A helical minibinder against a Bacillota histidine kinase

The starting design was a 64-residue minibinder that laid two helices against a histidine kinase from Bacillota, or possibly one domain of it.

The target: MNGAVEMERDRECRLLLNDLNDILSEQCLEQRVRCRYLNDPVQELAECINQLLDICERAVTMTLDIENDYRTMRAELQSNIRNPLSCIKTSCFLINSLAEKENIQSEKLQEYLQIIETAAEDIESTLK

The starting binder: MLDDEEEELLEEFAEPSSRVVKLGKKLAKFGGEASEELIELALRLIDAVQDPVVEPIRRRRRRR

Co-folded model of the target and the binder:
């Protein structure tokens, strides 16, 4: 009688082991182990393994969502900042052109335009 | 939102990981190659979740 119980427990452990091995070796985290065992410790273990697999699947999904959110945020930042930077650079070019056209020679004007261009370049490098 | 999902994941992890350890002690009393291999593989599954997922979440909570 005890030998038959031990043989059935060993058989059920081997079935559960095979299921878990198949899932992990193929990395199929959508699969679950069998969860209909007569031996109570084996049944409880199968339930725990499936709960851990649920957590693994959610953790992978959460990691992918974080990566996608980062890519989306970076793309939005680049889009929202590129247009103002382009306007700043164009305005600096137009101011230089106007100063040349009207023969305005001012060290302060050149200094201020250089400060503006440097700030725009610093912002662009932040977008990298 | 991510903090809520992280908190839920930590809560869901605690019970099954603890039960695997307790079941491992119970099954170890009976012995057998299949049960030992199964418990080792289940413990590796716990480590595979704990190291890359649970521990980073716990570190962020401790800093706050």
């Amino acid at each position: 009688m005890n030998g038959a119980v031990e043989m059935e427990r060993d058989r059920e452990c081997r079935l559960l082991l095979n299921d878990l091995n198949d899932i992990l070796s193929e990395q199929c985290l959508e699969q679950r182990v069998r969860c209909r065992y007569l031996n109570d410790p084996v049944q409880e273990l199968a339930e725990c393994i499936n709960q851990l697999l649920d957590i693994c699947e959610r953790a992978v999904t959460m990691t992918l969502d974080i990566e996608n959110d980062y890519r989306t945020m970076r793309a939005e930042l680049q889009s929202n900042i590129r247009n103002p930077l382009s306007c700043i650079k164009t305005s600096c070019f137009l101011i230089n052109s106007l100063a040349e056209k009207e023969n305005i020679q001012s060290e302060k004007l050149q200094e201020y335009l250089q400060i503006i261009e440097t700030a725009a370049e610093d912002i662009e490098s932040t977008l990298k | 939102m991510l903090d809520d999902e992280e908190e839920e994941l930590l809560e869901e992890f605690a019970e099954p990981s603890s039960r695997v350890v307790k079941l491992g002690k119970k099954l170890a009393k009976f012995g057998g190659e299949a049960s030992e291999e199964l418990i080792e593989l289940a413990l590796r599954l716990i480590d595979a979740v704990q190291d890359p997922v649970v521990e980073p979440i716990r570190r962020r909570r401790r800093r706050r």

The binder's first helix ran along target Pro41, Leu45, Cys48, Leu52 and Ile55, forming salt bridges to Glu47 and Arg58. Its second covered a largely hydrophobic strip including target Leu17, Leu20, Ile49 and Cys56. All structures and outcomes here were computed, and no affinity was measured. Each variant mutated the best binder so far, called the parent.

The first variant carried E37F and L45I, and the predicted outcome was a steep decline in binding. Binder Glu37 had rested on target Leu17, and binder Leu45 on target Leu52 and Leu53. The variant could not be placed confidently, leaving unclear whether the exposed ring or the beta-branched isoleucine was responsible.

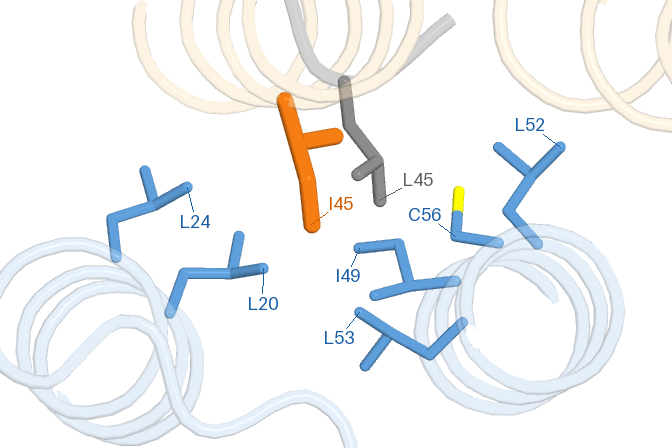
L45I near target Ile49, Leu52 and Leu53, with the old side chain gray, the new one orange and target residues blue. Here and below, any dashes link polar atoms that lie close in one sampled model; the description keeps to bonds found in a majority of the models.

Applied to the same parent, L38I and A42E were predicted to strongly disfavor binding. Binder Leu38 had touched target Cys13, Leu16, Leu17 and Leu45, while binder Ala42 faced target Ile49. No reliable pose emerged, though burying a carboxylate against isoleucine would plausibly be costly.

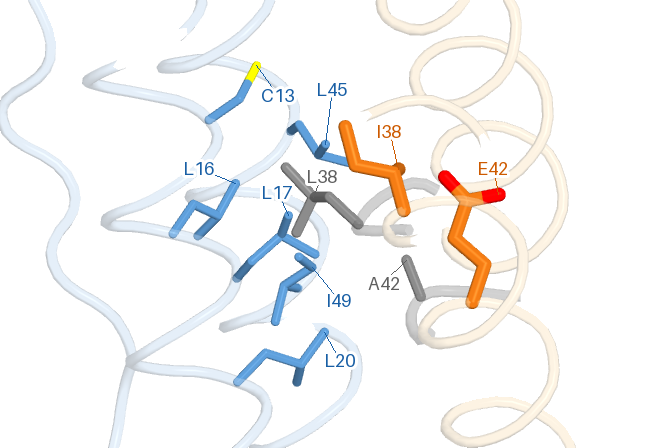
L38I and A42E near target Leu17, Leu45 and Ile49.

Next the binder was modified through L41A and A42V, and its predicted affinity rose. Binder Leu41 had spanned target Leu20, Asn21 and Leu24; alanine kept only Leu20. Valine at 42 added target Leu45 to the Ile49 contact, and the binder's own Leu45 gained target Leu20, Leu24 and Ile49. Shifting bulk from 41 to 42 may have seated the helix better. This became the parent.

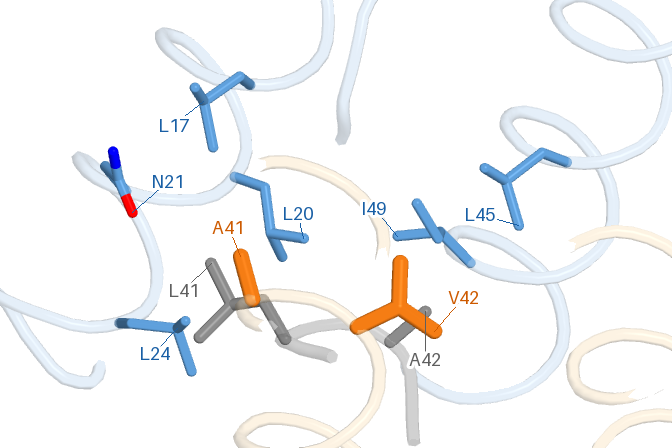
L41A and A42V near target Leu20, Leu24, Leu45 and Ile49.

From what the model said, E37T with I46D likely diminished binding a great deal. Threonine still touched target Leu17 but lost the salt bridge that Glu37 made with target Arg14. Aspartate, like Ile46 before it, only grazed target Leu52, yet put a charge beside that hydrophobic surface. Either could have hurt.

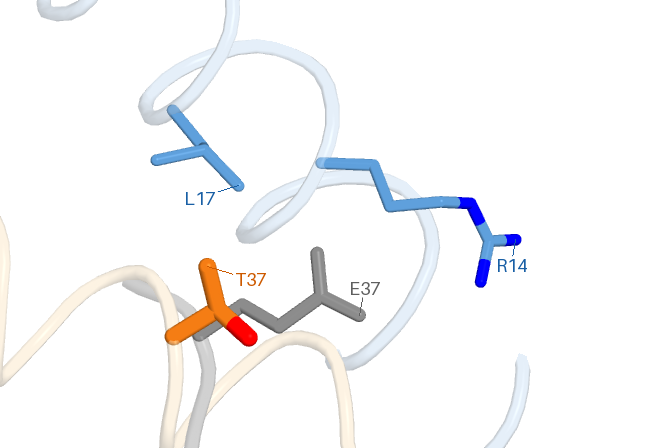
E37T near target Arg14 and Leu17.

For E12Y with L38F, the computed call was that binding was far down. Binder Glu12 had lain on target Ile55 and paired with Arg58, a salt bridge tyrosine cannot make. Phenylalanine may also have crowded the pocket around binder Leu38, but without a trustworthy pose this remained conjecture.

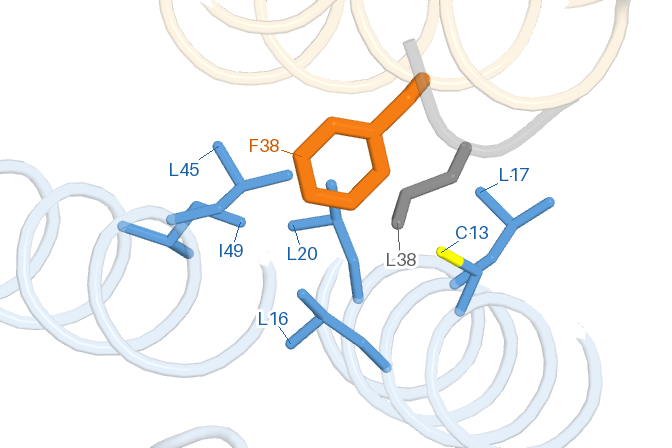
L38F near target Cys13, Leu16, Leu17 and Leu45.

The sequence containing A34G and L38V was predicted to bind about as tightly as the parent. Glycine gave up Ala34's faint contacts with target Asp10, Cys13 and Arg14, and valine only brushed target Leu17 and Leu45. Leu38's fuller packing was apparently dispensable here. The parent was kept.

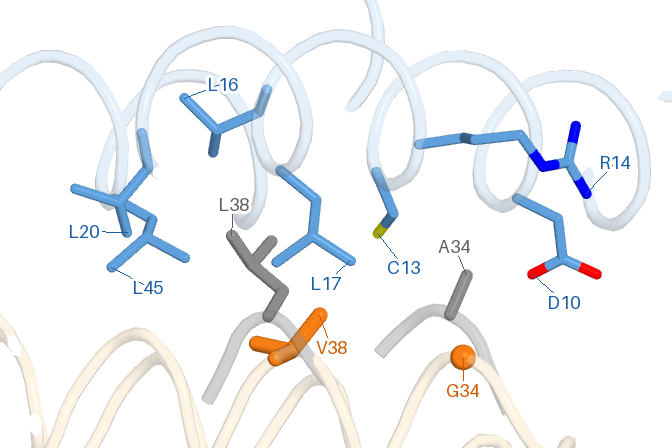
A34G and L38V near target Cys13, Arg14, Leu17 and Leu45.

With R19E and A34L, the modelled outcome was a decline in binding. Binder residue 19 moved from target Cys48 to Leu52, and leucine at 34 lay on target Pro41 and Leu45, away from alanine's old neighbors. The pose had shifted, perhaps to accommodate the leucine, and binder Glu12 lost its salt bridge to target Arg58.

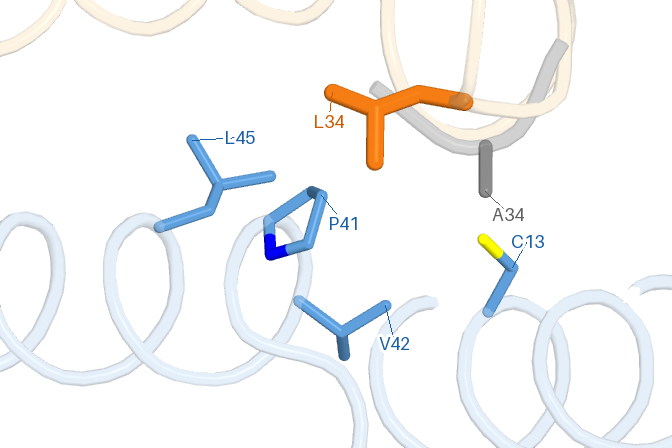
A34L near target Pro41 and Leu45, with the old binder laid onto the new pose.

Together, L2Q and V53G strongly disfavored binding in the prediction. Glutamine preserved Leu2's contact with target Ile66, but glycine lost Val53's packing against target Ile55, Cys56 and Ala59. Glycine also tends to loosen helices, which might explain why binder Val42 and Leu45 shed contacts too.

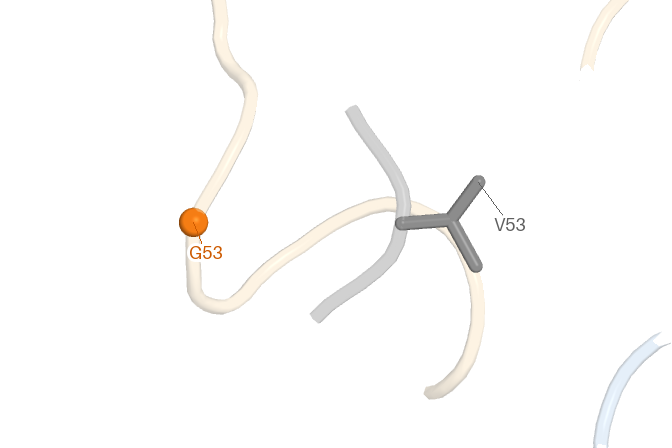
V53G, with the old binder laid onto the new pose and no target residue close enough to draw.

When L9A and A41V were introduced, predicted affinity fell sharply. Binder Leu9 had covered target Arg58, Ala59 and Met62, and alanine made no lasting contact there. Valine at 41 added target Leu17 to Leu20, but neighboring binder Val42 lost target Leu45. Both lost packing at 9 and crowding at 41 were plausible causes.

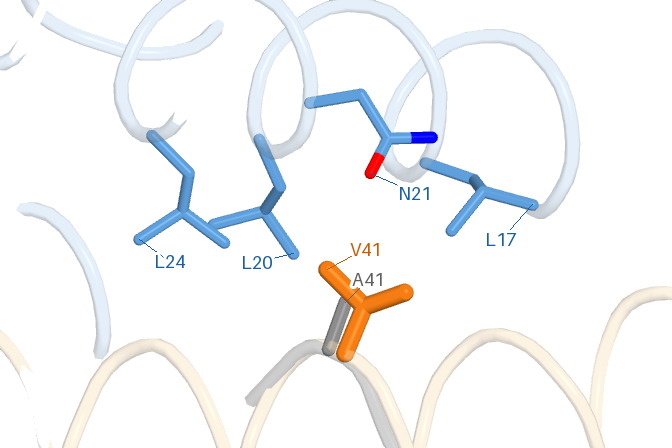
A41V near target Leu17 and Leu20.

According to the model, L2A with R44M likely diminished binding. Alanine lost Leu2's hold on target Ile66. Binder Arg44 had skimmed target Asn21 and Leu24, and methionine skimmed only Leu24, so its extra hydrophobicity seemed to offer little compensation.

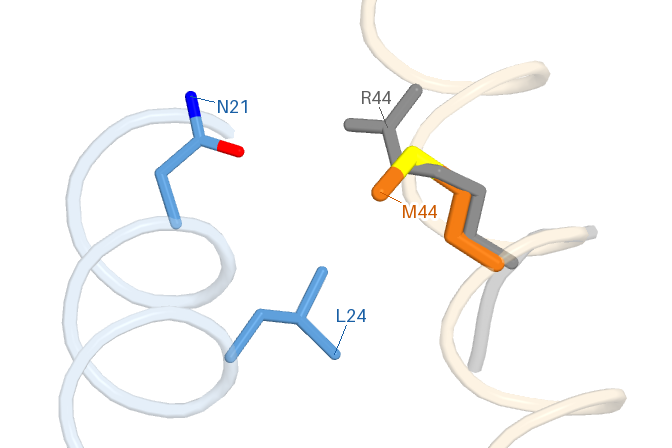
R44M near target Asn21 and Leu24.

The prediction for E15R with A41H was that binding was far down. Neither side chain at binder position 15 touched the target steadily. Histidine traded Ala41's contact with target Leu20 for Leu17 and a hydrogen bond to Asn21, while binder Leu45 lost target Leu20 and Leu24. Bulk at 41 probably obstructed that packing, although the charge reversal could have contributed.

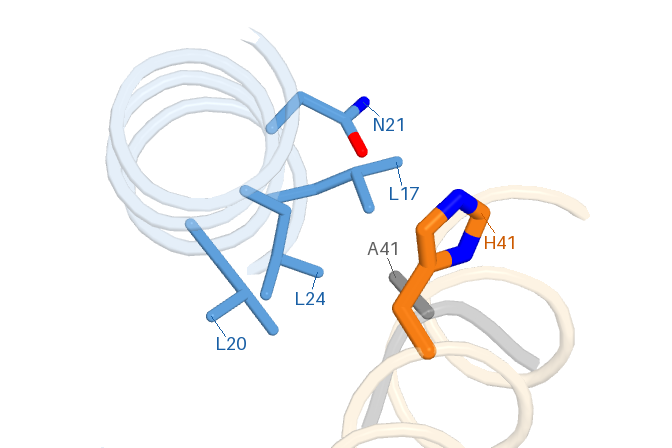
A41H near target Leu17, Leu20, Asn21 and Leu24.

The sequence containing V42L and P56F bound more tightly in the model. Leucine retained valine's partners, target Leu45 and Ile49, and binder Leu45 picked up target Leu52 and Leu53. Where Pro56 had only grazed target Thr63, phenylalanine lay against Met62 and Ile66, flexible and hydrophobic company that suits a ring. Removing proline may also have steadied the helix. Both mutations were carried forward.

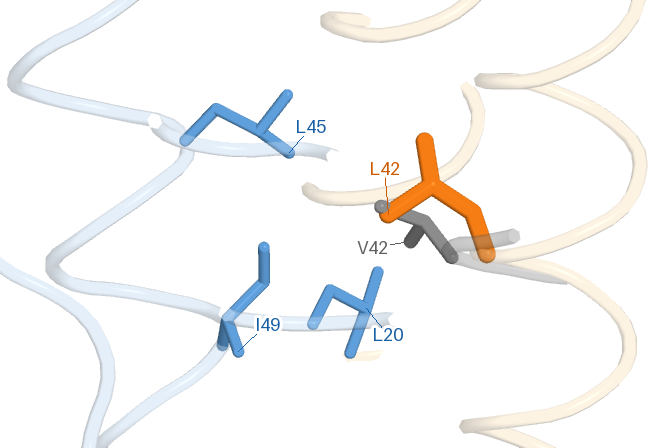
V42L near target Leu20, Leu45 and Ile49.

The changes V20F and R63F led to a large predicted decline in binding. Binder Val20 had nestled among target Leu45, Cys48 and Leu52, whereas phenylalanine scarcely reached Cys48, suggesting it did not fit. At 63, the ring kept arginine's contacts with target Ile66 and Tyr70 but could not hydrogen-bond to the Ile66 backbone.

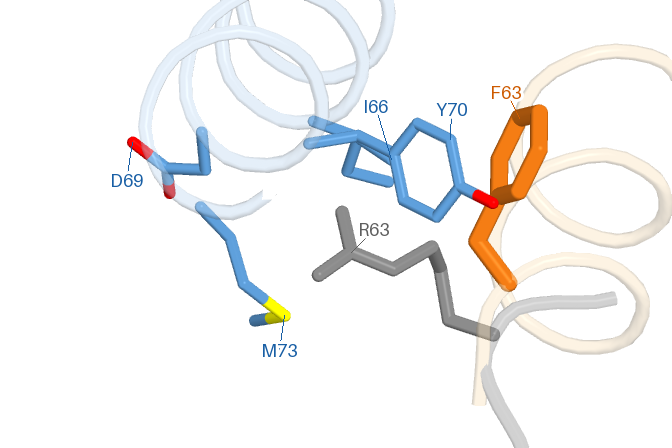
R63F near target Ile66 and Tyr70.

Applied to the parent, L23A and L38I were expected to disfavor binding heavily. Alanine at 23 kept target Glu44 and Leu45 but lost Pro41, and isoleucine at 38 left target Leu45 for Cys13 and Leu17. Both may have loosened the packing around target Leu45.

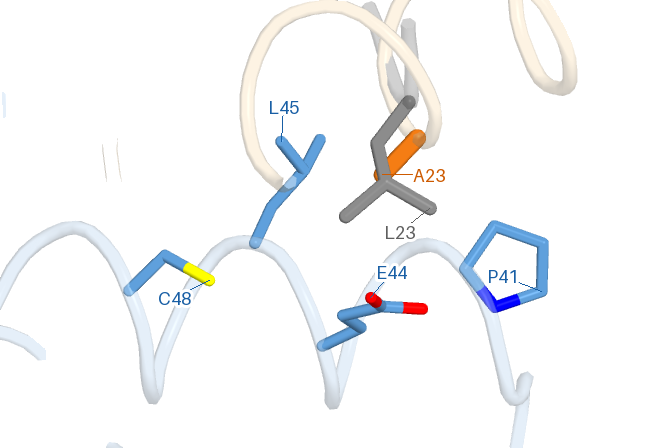
L23A near target Pro41, Glu44 and Leu45.

Through L42F and F56Y, the binder's modelled affinity fell a long way. Phenylalanine at 42 added target Leu20 to Leu45 and Ile49, and tyrosine kept the ring on target Met62 and Ile66, though binder Arg63 lost its hydrogen bond. These contacts hardly explained so large a drop; an overfilled pocket or an awkward hydroxyl was possible.

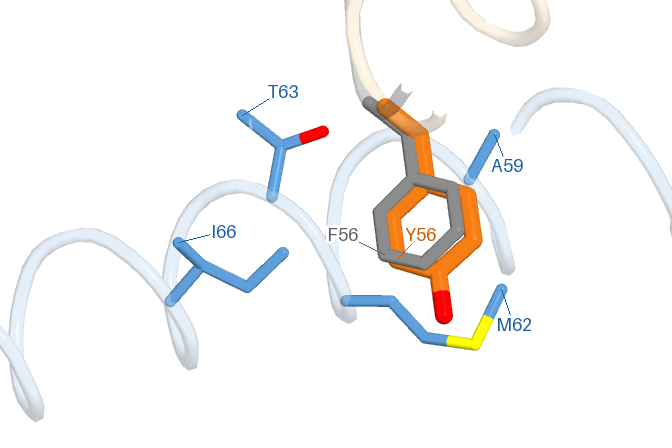
F56Y near target Met62 and Ile66.

By the model's account, L23Q with E55W likely weakened binding. Glutamine, like alanine earlier, lost Leu23's contact with target Pro41, and it set a polar group beside target Leu45. Tryptophan at 55 merely brushed target Thr63, as glutamate had, so its large surface seemed to go unused.

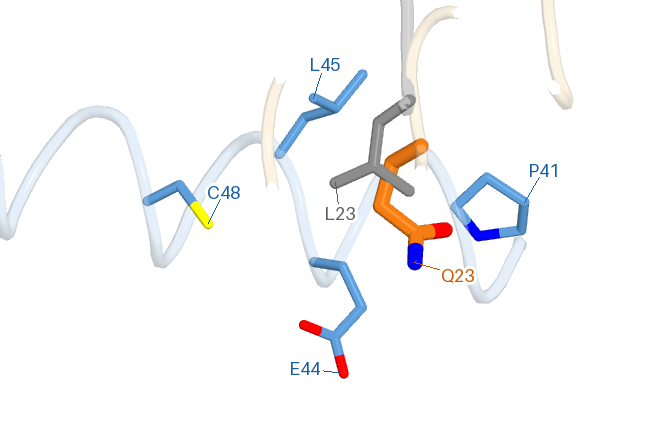
L23Q near target Pro41, Glu44 and Leu45.

For E15D with P52L, predicted binding was down. Aspartate lost Glu15's slight touch on target Gln51, and leucine met the same target residues as Pro52, Cys56 and Val60. Farther along, binder Arg63 lost its hydrogen bond and its contact with target Tyr70. Perhaps the proline had helped angle that end of the helix.

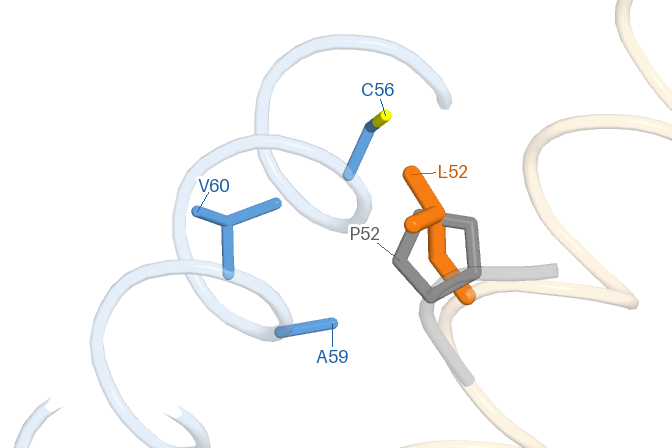
P52L near target Cys56 and Val60.

The sequence containing P16A and R59E was predicted to bind more tightly, and became the parent. Alanine kept proline's contacts with target Gln51 and Leu52, and may have made a more regular helix. Glutamate at 59 lay on target Thr63, Ile66 and Glu67, replacing arginine's salt bridge to Glu67 with a like-charge neighbor. Binder Leu9 gained target Ala59 and binder Arg60 gained target Ile66, while binder Arg63 lost its hydrogen bond. The charges did not explain the improvement, and neither mutation was tested alone.

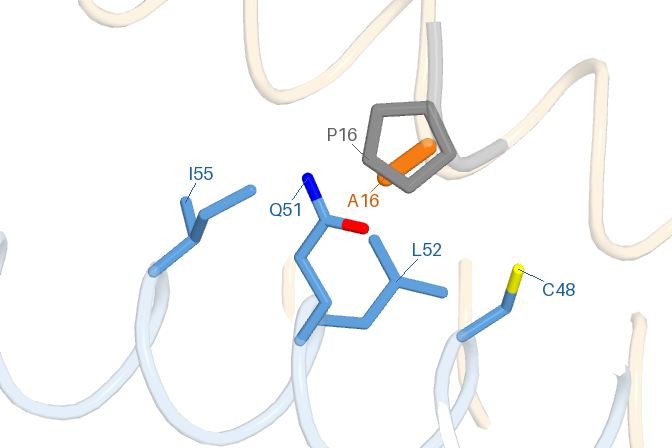
P16A near target Cys48, Gln51 and Leu52.

That variant was the best overall, carrying P16A, L41A, A42L, P56F and R59E. Its interface was confidently modelled, and its predicted binding was far better than the starting design's.

The final binder: MLDDEEEELLEEFAEASSRVVKLGKKLAKFGGEASEELIEALLRLIDAVQDPVVEFIRERRRRR

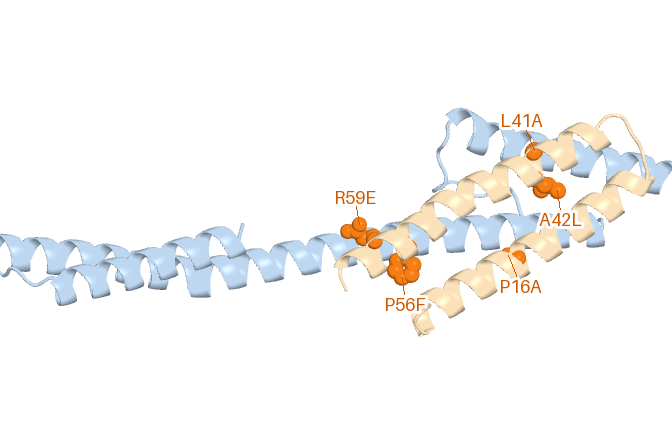
The final complex, with the target pale blue, the binder pale orange and side chains that differ from the start as orange spheres.

So what did this target want? The predictions favored a closely fitted hydrophobic core, with binder Val20, Leu23, Leu27 and Leu42 around target Leu45, and binder Leu45 reaching target Leu20, Leu24, Ile49, Leu52 and Leu53. They favored a small alanine at binder position 41, a medium aliphatic side chain at 42, and alanine at 16. Toward the far end, the preferred binder put Leu9 and Phe56 on target Met62 and kept Pro52 against target Cys56 and Val60. At the edges, binder Glu12 and Glu37 paired with target Arg58 and Arg14.

Because mutations came in pairs, the warnings are tentative. On the binder, the predictions argued against rings at 20, 38 and 42, added bulk at 34 and 41, acids at 42 and 46, and trimming the hydrophobic side chains at 9, 23 and 53. They favored side chains sized to their pockets, which were not always the ones that touched the most.